# Nanobody replacements against Coemansia dihydrodipicolinate synthase

The nanobody covered a surface of helices and loops on its target, dihydrodipicolinate synthase from Coemansia. This patch was rich in phenylalanine and tyrosine, with a lysine and exposed backbone offering polar partners. All structures and outcomes here were computed predictions, not laboratory measurements.

Target sequence, possibly a single domain: MECIYHEQRSPQIRYKSWTKRELSKYTGSDNGPILIAVKGKVYDVSLGRGFYGTGCAYNVFAGRDASRLLATQSFDDGMTEAELDAPIDSLQDLTDEDLESLDAYVGLFTVKYQCVGDLIED

Starting nanobody (VHH): QVQLQESGGGLVQAGDSLRLSCTTSGSISSLKIVGWFRQAPGEEREFGASINSDGLTMYADSVKGRFTISRDNAKNTVYLQMNSLKAEDTAVYYCAASTSSARYDVKDYDYWGQGTQVTVSS

Computed backbone of the complex, before any changes:
């Protein structure tokens, strides 16, 4: 299912292309917007602040390409400069089971959150 | 106030499967997250798996691919299906929950069950 583009009635976040470094600024700090990239699409998950906001359990995904963590159903220690400097994670080493999980989460995000663009290389 | 009751523990052999249940006294829909933790003798209580009210699941690396957490809101129950059990899975398994967001840290969970023993013989 294609990510649903919302019209200009979403005043905080415009639909656009996002680099990983641009995305990294949207971690929910100061009650700001929370963006997460999943399988190449960027979602505004601010309505889920109780999960993804500052100090909340899943803030580790905020401002990042969370595809690998969601596919493997795991947490890590957070965003790093090495991650931001690297190319977009190809996910080529994931098992079929991991990819199936990732697709389920794409479905969840598509239903619950507004897509605000695509993840691109610099 | 939320009360949690685990069941389904016991003695099994390596390679066997076992399903644990955690029944909540109130509506499970009020819980943001439900998790399973485990504690082996002489060890600290460690995270095993969690499921949030969005259906997002997370697993510790040591159980990923072998354990599956699920919830049945109609029965106010969370399950932990444990397959391919190993001797190192021997522990007391605790159900825990929070009405706010929680990560994998024990201190973030407000409600705890009494625990159920799982013993895996080699």

Residues are numbered sequentially along each chain, not by an antibody scheme. Each variant was made from, and compared with, the best design so far, called the incumbent.

## 1. Y104G

Binder Tyr104, in CDR3, rested against target Phe75. Removing its side chain was predicted to strengthen binding, and the variant became the incumbent.

Gly104 only grazed target Ala57, but binder Phe47 now met target Phe75, binder Ala102 made a backbone hydrogen bond with target Ala57, and binder Arg103 reached target Gly55. Binder Asp54 lost its contacts with target Phe51 and Tyr113. Glycine may have let CDR3 settle closer to the target loop.

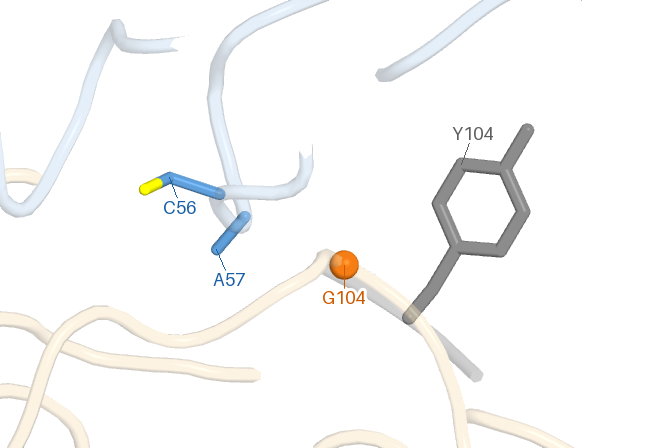
Y104G beside target Cys56 and Ala57, with the old side chain gray, the new residue orange and target residues blue. Only one of the repeated predictions is pictured each time, with dashes for its possible hydrogen bonds; the discussion ignores those that don't recur across predictions.

## 2. L56W

In CDR2, binder Leu56 nestled among target Tyr58, Leu70 and Tyr105. With tryptophan there, predicted affinity fell sharply. The nanobody could not be placed reliably, perhaps because the indole was too large for a space that suited leucine.

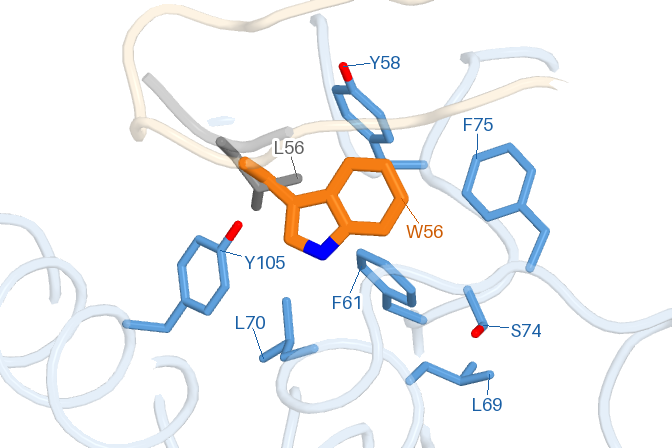
L56W amid target Tyr58, Phe61, Leu70, Phe75 and Tyr105.

## 3. N52D

Binder Asn52, also in CDR2, lay against target Phe51 and Tyr58. Aspartate was predicted to weaken binding greatly, and no dependable complex emerged. The two side chains are similar in shape, so the likely cost was putting a negative charge against aromatic rings, or losing the amide's hydrogen-bond donor.

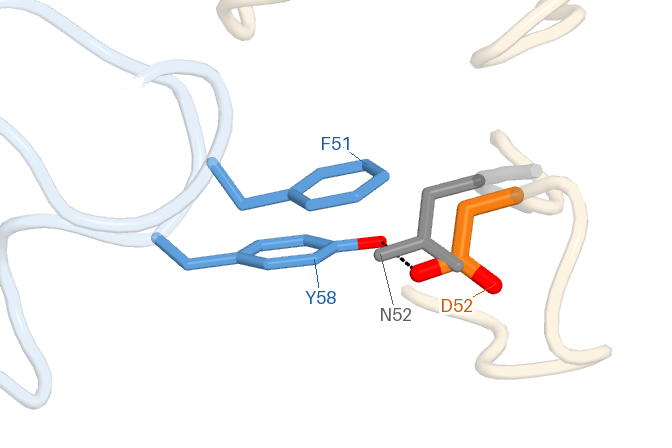
N52D next to target Phe51 and Tyr58.

## 4. D54Y

The incumbent's CDR2 residue Asp54 touched target Leu108 and formed a salt bridge with target Lys112. Predicted affinity dropped steeply with tyrosine, and the binding geometry was uncertain. A bulky, neutral ring probably could not stand in for the charge pair.

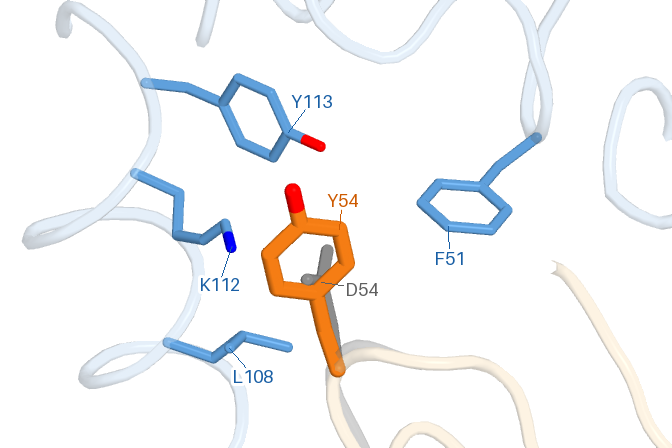
D54Y near target Phe51, Leu108, Lys112 and Tyr113.

## 5. R103F

Binder Arg103, in CDR3, leaned on target Gly55. The replacement was predicted to weaken binding. No trustworthy placement showed why, though exposed loop backbone may suit a flexible, polar side chain better than a rigid, nonpolar ring.

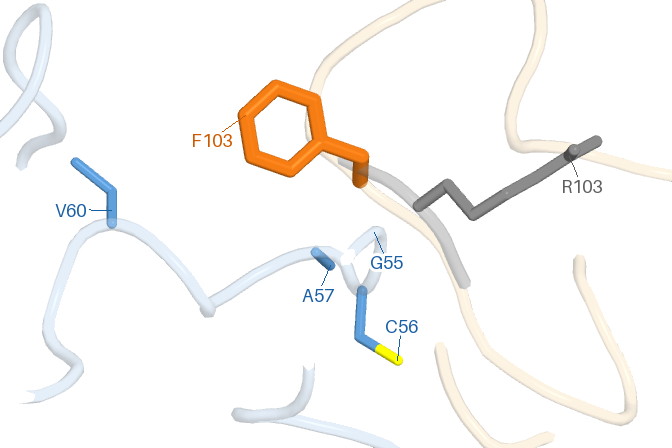
R103F by target Gly55, Cys56, Ala57 and Val60.

## 6. S101Q+G104Y

In CDR3, binder Ser101 contacted target Cys56, while binder Gly104 skimmed target Ala57. Predicted affinity fell when both were replaced.

Gln101 reached target Cys3, Cys56 and Ala57, and Tyr104 returned to target Phe75, hydrogen bonding to its backbone. However, binder Ala102 lost its backbone bond to target Ala57, and binder Arg103 left target Gly55. Restoring tyrosine plausibly undid the earlier gain, but glutamine's share could not be separated.

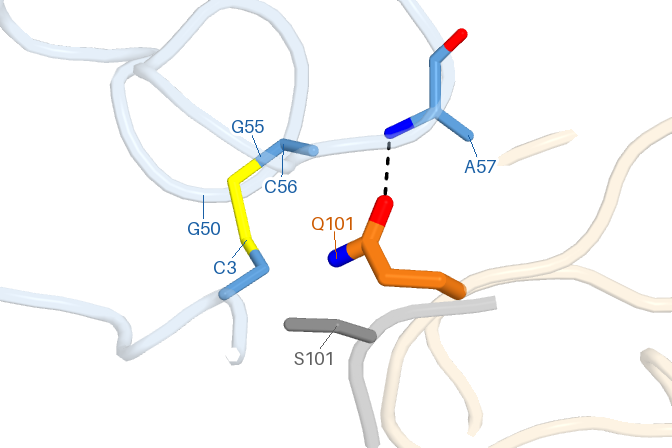
S101Q with target Cys3, Gly50, Gly55, Cys56 and Ala57.

## 7. Y59T

Binder Tyr59, in CDR2, lay against target Gln73, and their backbones shared a hydrogen bond. Threonine was predicted to weaken binding severely, leaving the nanobody's position unresolved. Although threonine has the same backbone groups, the ring may have been needed to hold them in register.

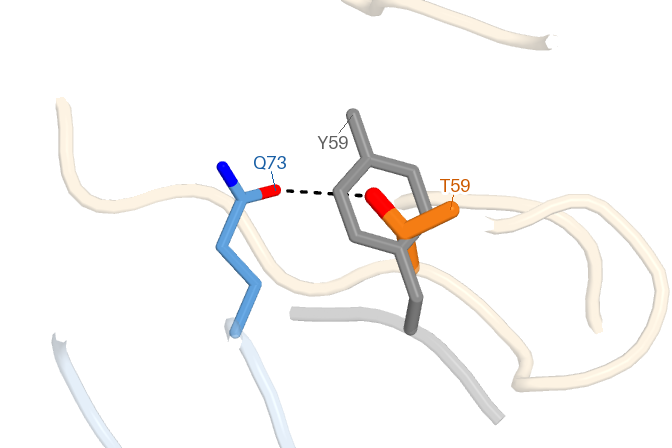
Y59T beside target Gln73.

## 8. T57R

Binder Thr57, in CDR2, hydrogen bonded to target Gln73 and Tyr105, and its backbone also bonded to that tyrosine. Predicted affinity rose with arginine, making this variant the incumbent.

Arg57 kept only the backbone bond, so the contacts did not explain the gain.

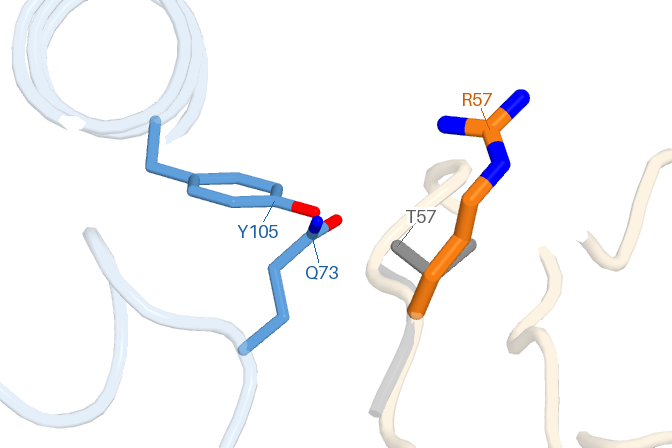
T57R with target Gln73 and Tyr105.

## 9. S101G+R103L

In the new incumbent, Ser101 lightly brushed target Gly50 and Cys56, and binder Arg103 hydrogen bonded to the backbone of target Gly55. Together, these CDR3 replacements were predicted to weaken binding greatly.

Gly101 made only faint contact with target Cys3 and Gly50, and Leu103 rested on target Ala57. Losing arginine's hydrogen bond, loosening the loop with glycine, or both could have been responsible.

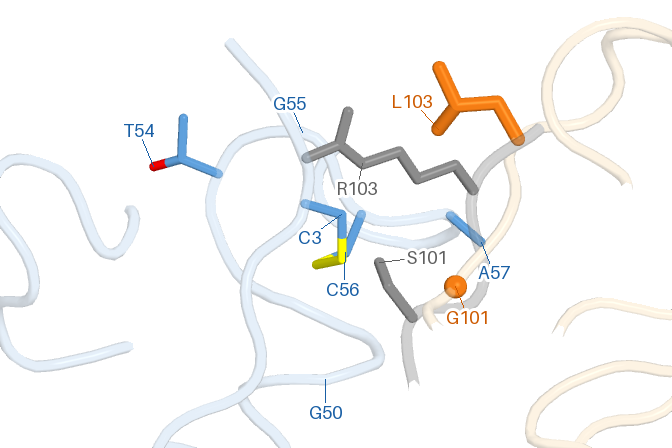
S101G+R103L near target Cys3, Gly50, Gly55, Cys56 and Ala57.

## 10. D54E

Binder Asp54 still paired with target Lys112 and touched target Leu108. Lengthening it to glutamate left predicted affinity about the same, and the incumbent stayed.

Glu54 kept the salt bridge, met target Phe51 and hydrogen bonded to target Tyr52 and Tyr113, but left Leu108. Binder Asn52 gained a hydrogen bond to target Tyr58, while binder Arg103 lost its packing against target Gly55. Retaining the charge apparently mattered more than adding contacts.

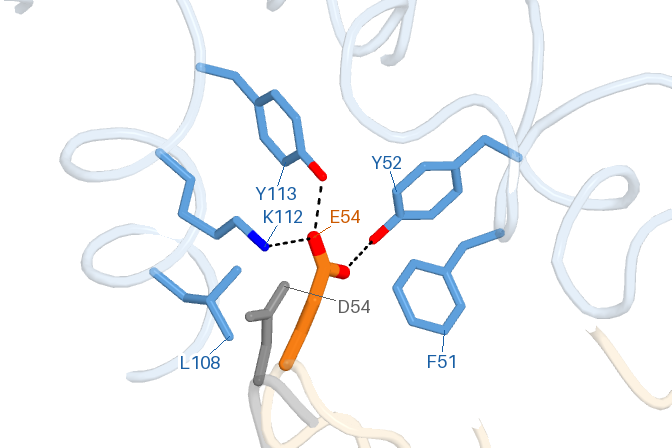
D54E among target Phe51, Tyr52, Leu108, Lys112 and Tyr113.

## 11. S50P

Binder Ser50, in CDR2, scarcely reached target Tyr58. Predicted affinity fell with proline.

Pro50 packed against target Tyr58 and Phe75, and binder Leu56 gained contact with target Tyr52 and a backbone bond to target Tyr58. Binder Arg103 no longer packed against target Gly55. Proline restricts the backbone and lacks an amide hydrogen, so strain may have outweighed the added packing.

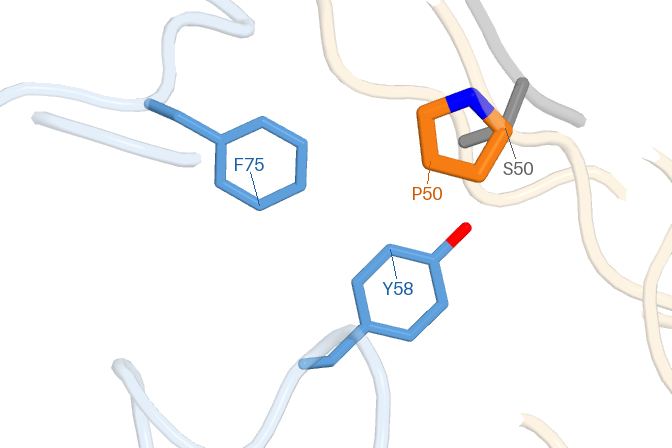
S50P beside target Tyr58 and Phe75.

## 12. S53G

Binder Ser53, in CDR2, made only glancing contact with target Phe51. Glycine was predicted to weaken binding.

Gly53 grazed target Phe51 and Lys112, while binder Asp54 gained packing with Phe51 and hydrogen bonds to target Tyr52 and Tyr113. These contacts did not account for the decline; a more flexible turn was one possible cause.

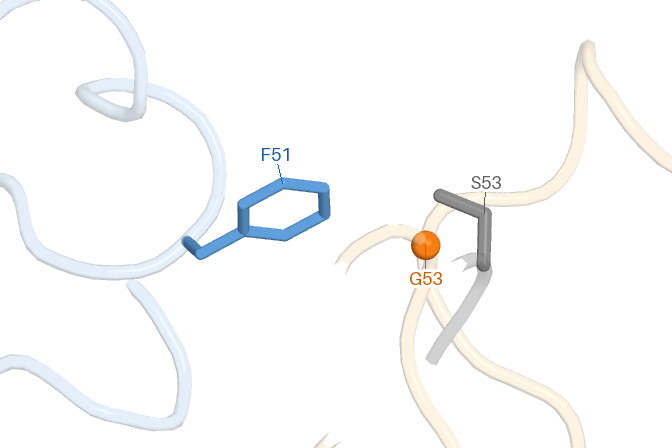
S53G next to target Phe51.

## 13. S53R+Y59W

Binder Ser53 sat at the fringe of target Phe51, and binder Tyr59 paired its backbone with that of target Gln73. With both enlarged, predicted affinity fell steeply and no reliable arrangement was found. Either replacement could have crowded the CDR2 interface, and neither was tested alone.

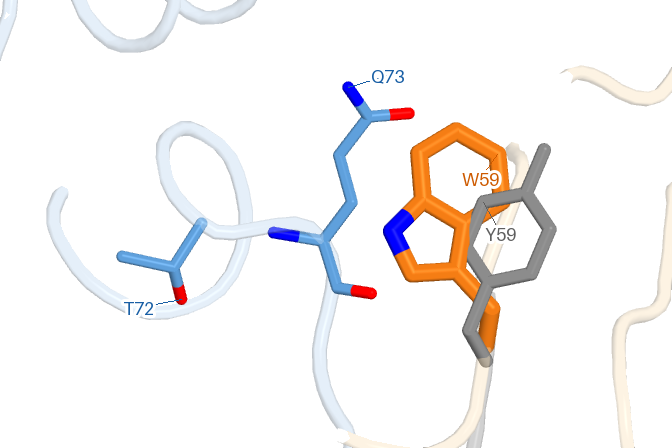
Y59W beside target Thr72 and Gln73.

## 14. D54Y

Tyrosine again replaced binder Asp54, the partner of target Leu108 and Lys112, this time with Arg57 in the binder. It was predicted to weaken binding greatly, once more without a credible complex. Given glutamate's tolerance here, the repeat suggested a need for negative charge opposite the lysine.

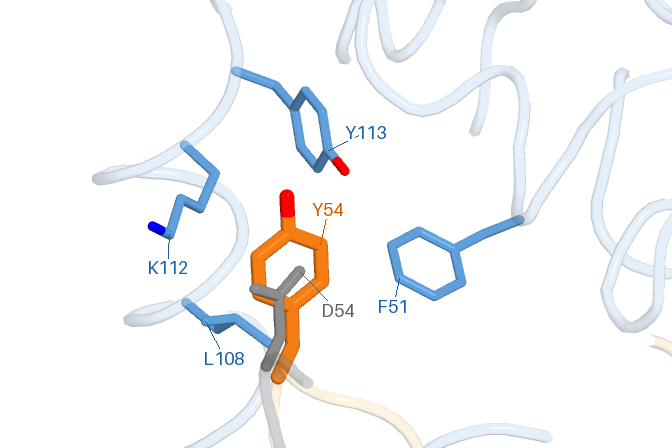
D54Y with target Phe51, Leu108, Lys112 and Tyr113.

## 15. N52D+L56R

Binder Asn52 touched target Phe51 and Tyr58, and binder Leu56 sat among target Tyr58, Leu70 and Tyr105. Predicted affinity fell sharply, and the mode of binding was unclear. Both replacements brought charge to a largely hydrophobic patch. N52D had been very damaging alone, so the effect of L56R could not be judged.

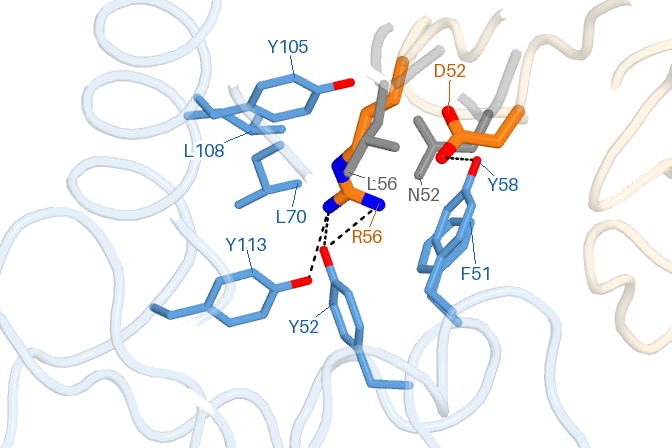
N52D+L56R amid target Phe51, Tyr52, Tyr58, Leu70 and Tyr105.

## 16. D54E+L56I

Binder Asp54 engaged target Leu108 and Lys112, while binder Leu56 contacted target Tyr58, Leu70 and Tyr105. The pair of replacements was predicted to strengthen binding, and the variant became the incumbent.

Ile56 kept leucine's partners. Glu54 preserved the salt bridge, touched target Phe51 and hydrogen bonded to target Tyr52 and Tyr113. Binder Asn52 bonded to target Tyr58, and binder Arg103 shifted its packing from target Gly55 to Ala57. Since D54E alone had been neutral, the gain probably came from isoleucine's shape, by itself or together with glutamate.

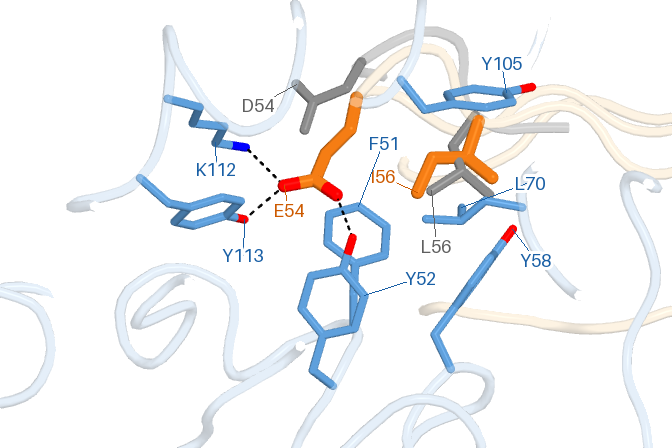
D54E+L56I among target Phe51, Tyr52, Tyr58, Leu70, Tyr105, Lys112 and Tyr113.

## 17. N52M

Binder Asn52 lay against target Phe51 and Tyr58, now with a hydrogen bond to the latter. Predicted affinity fell a long way with methionine.

Met52 touched both rings but lacked the hydrogen bond. In CDR3, Ser101 lost its contacts with target Gly50 and Phe51, and binder Arg103 left target Ala57, although binder Ala102 regained its backbone bond there. As aspartate had also fared poorly, the site seemed to need a small, neutral, polar group.

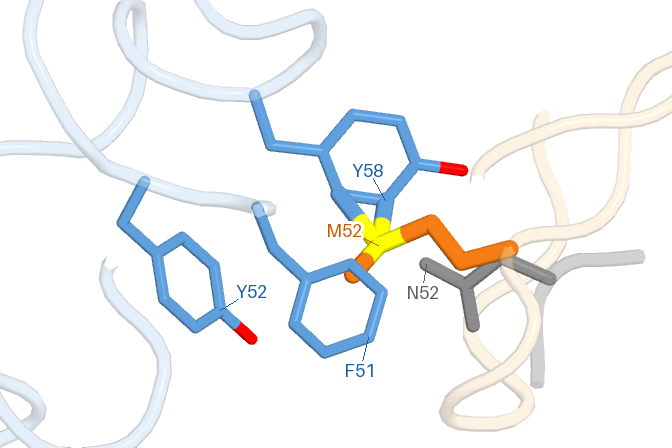
N52M near target Phe51, Tyr52 and Tyr58.

## The resulting design and the target's preferences

The best design was variant 16, carrying Y104G+T57R+D54E+L56I. Its predicted affinity was far above that of the starting nanobody, and its interface was modelled with confidence.

Final sequence: QVQLQESGGGLVQAGDSLRLSCTTSGSISSLKIVGWFRQAPGEEREFGASINSEGIRMYADSVKGRFTISRDNAKNTVYLQMNSLKAEDTAVYYCAASTSSARGDVKDYDYWGQGTQVTVSS

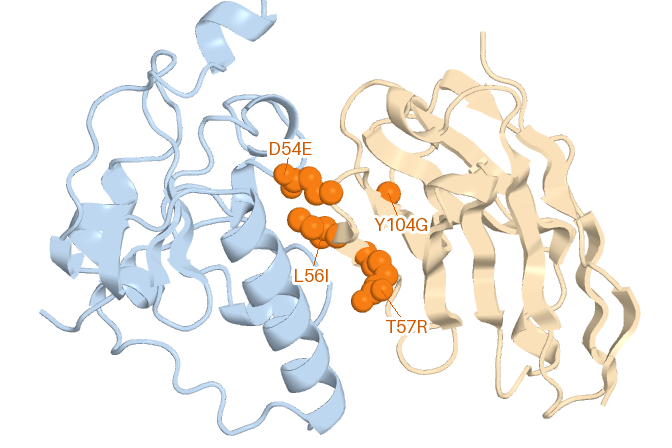
The final complex, with the target pale blue, the binder pale orange and side chains changed from the start as orange spheres.

CDR2 carried most of the modelled interface. The predictions favored asparagine at binder position 52, against target Phe51 and Tyr58; an acid at 54, opposite target Lys112; and a branched aliphatic side chain at 56, among target Tyr58, Leu70 and Tyr105. Glu54 with Ile56 was the best pairing tried. They also favored arginine at binder position 57, tyrosine at 59 against target Gln73, and the original serines at 50 and 53. Binder Lys32, Met58 and Lys64 made contacts too, Met58 broadly, but were never varied.

In CDR3, the predictions favored glycine at 104 and keeping Arg103, which finally lay against target Ala57 and Phe75. Binder Ser101 hydrogen bonded to the backbone of target Gly50 and Ala57, though it was never replaced alone.

The predictions argued against large aromatics at binder positions 54 and 56, an acid or a long hydrophobe at 52, threonine at 59, nonpolar side chains at 103, proline at 50 and glycine at 53. On this surface they rewarded matching size and charge more reliably than adding contacts.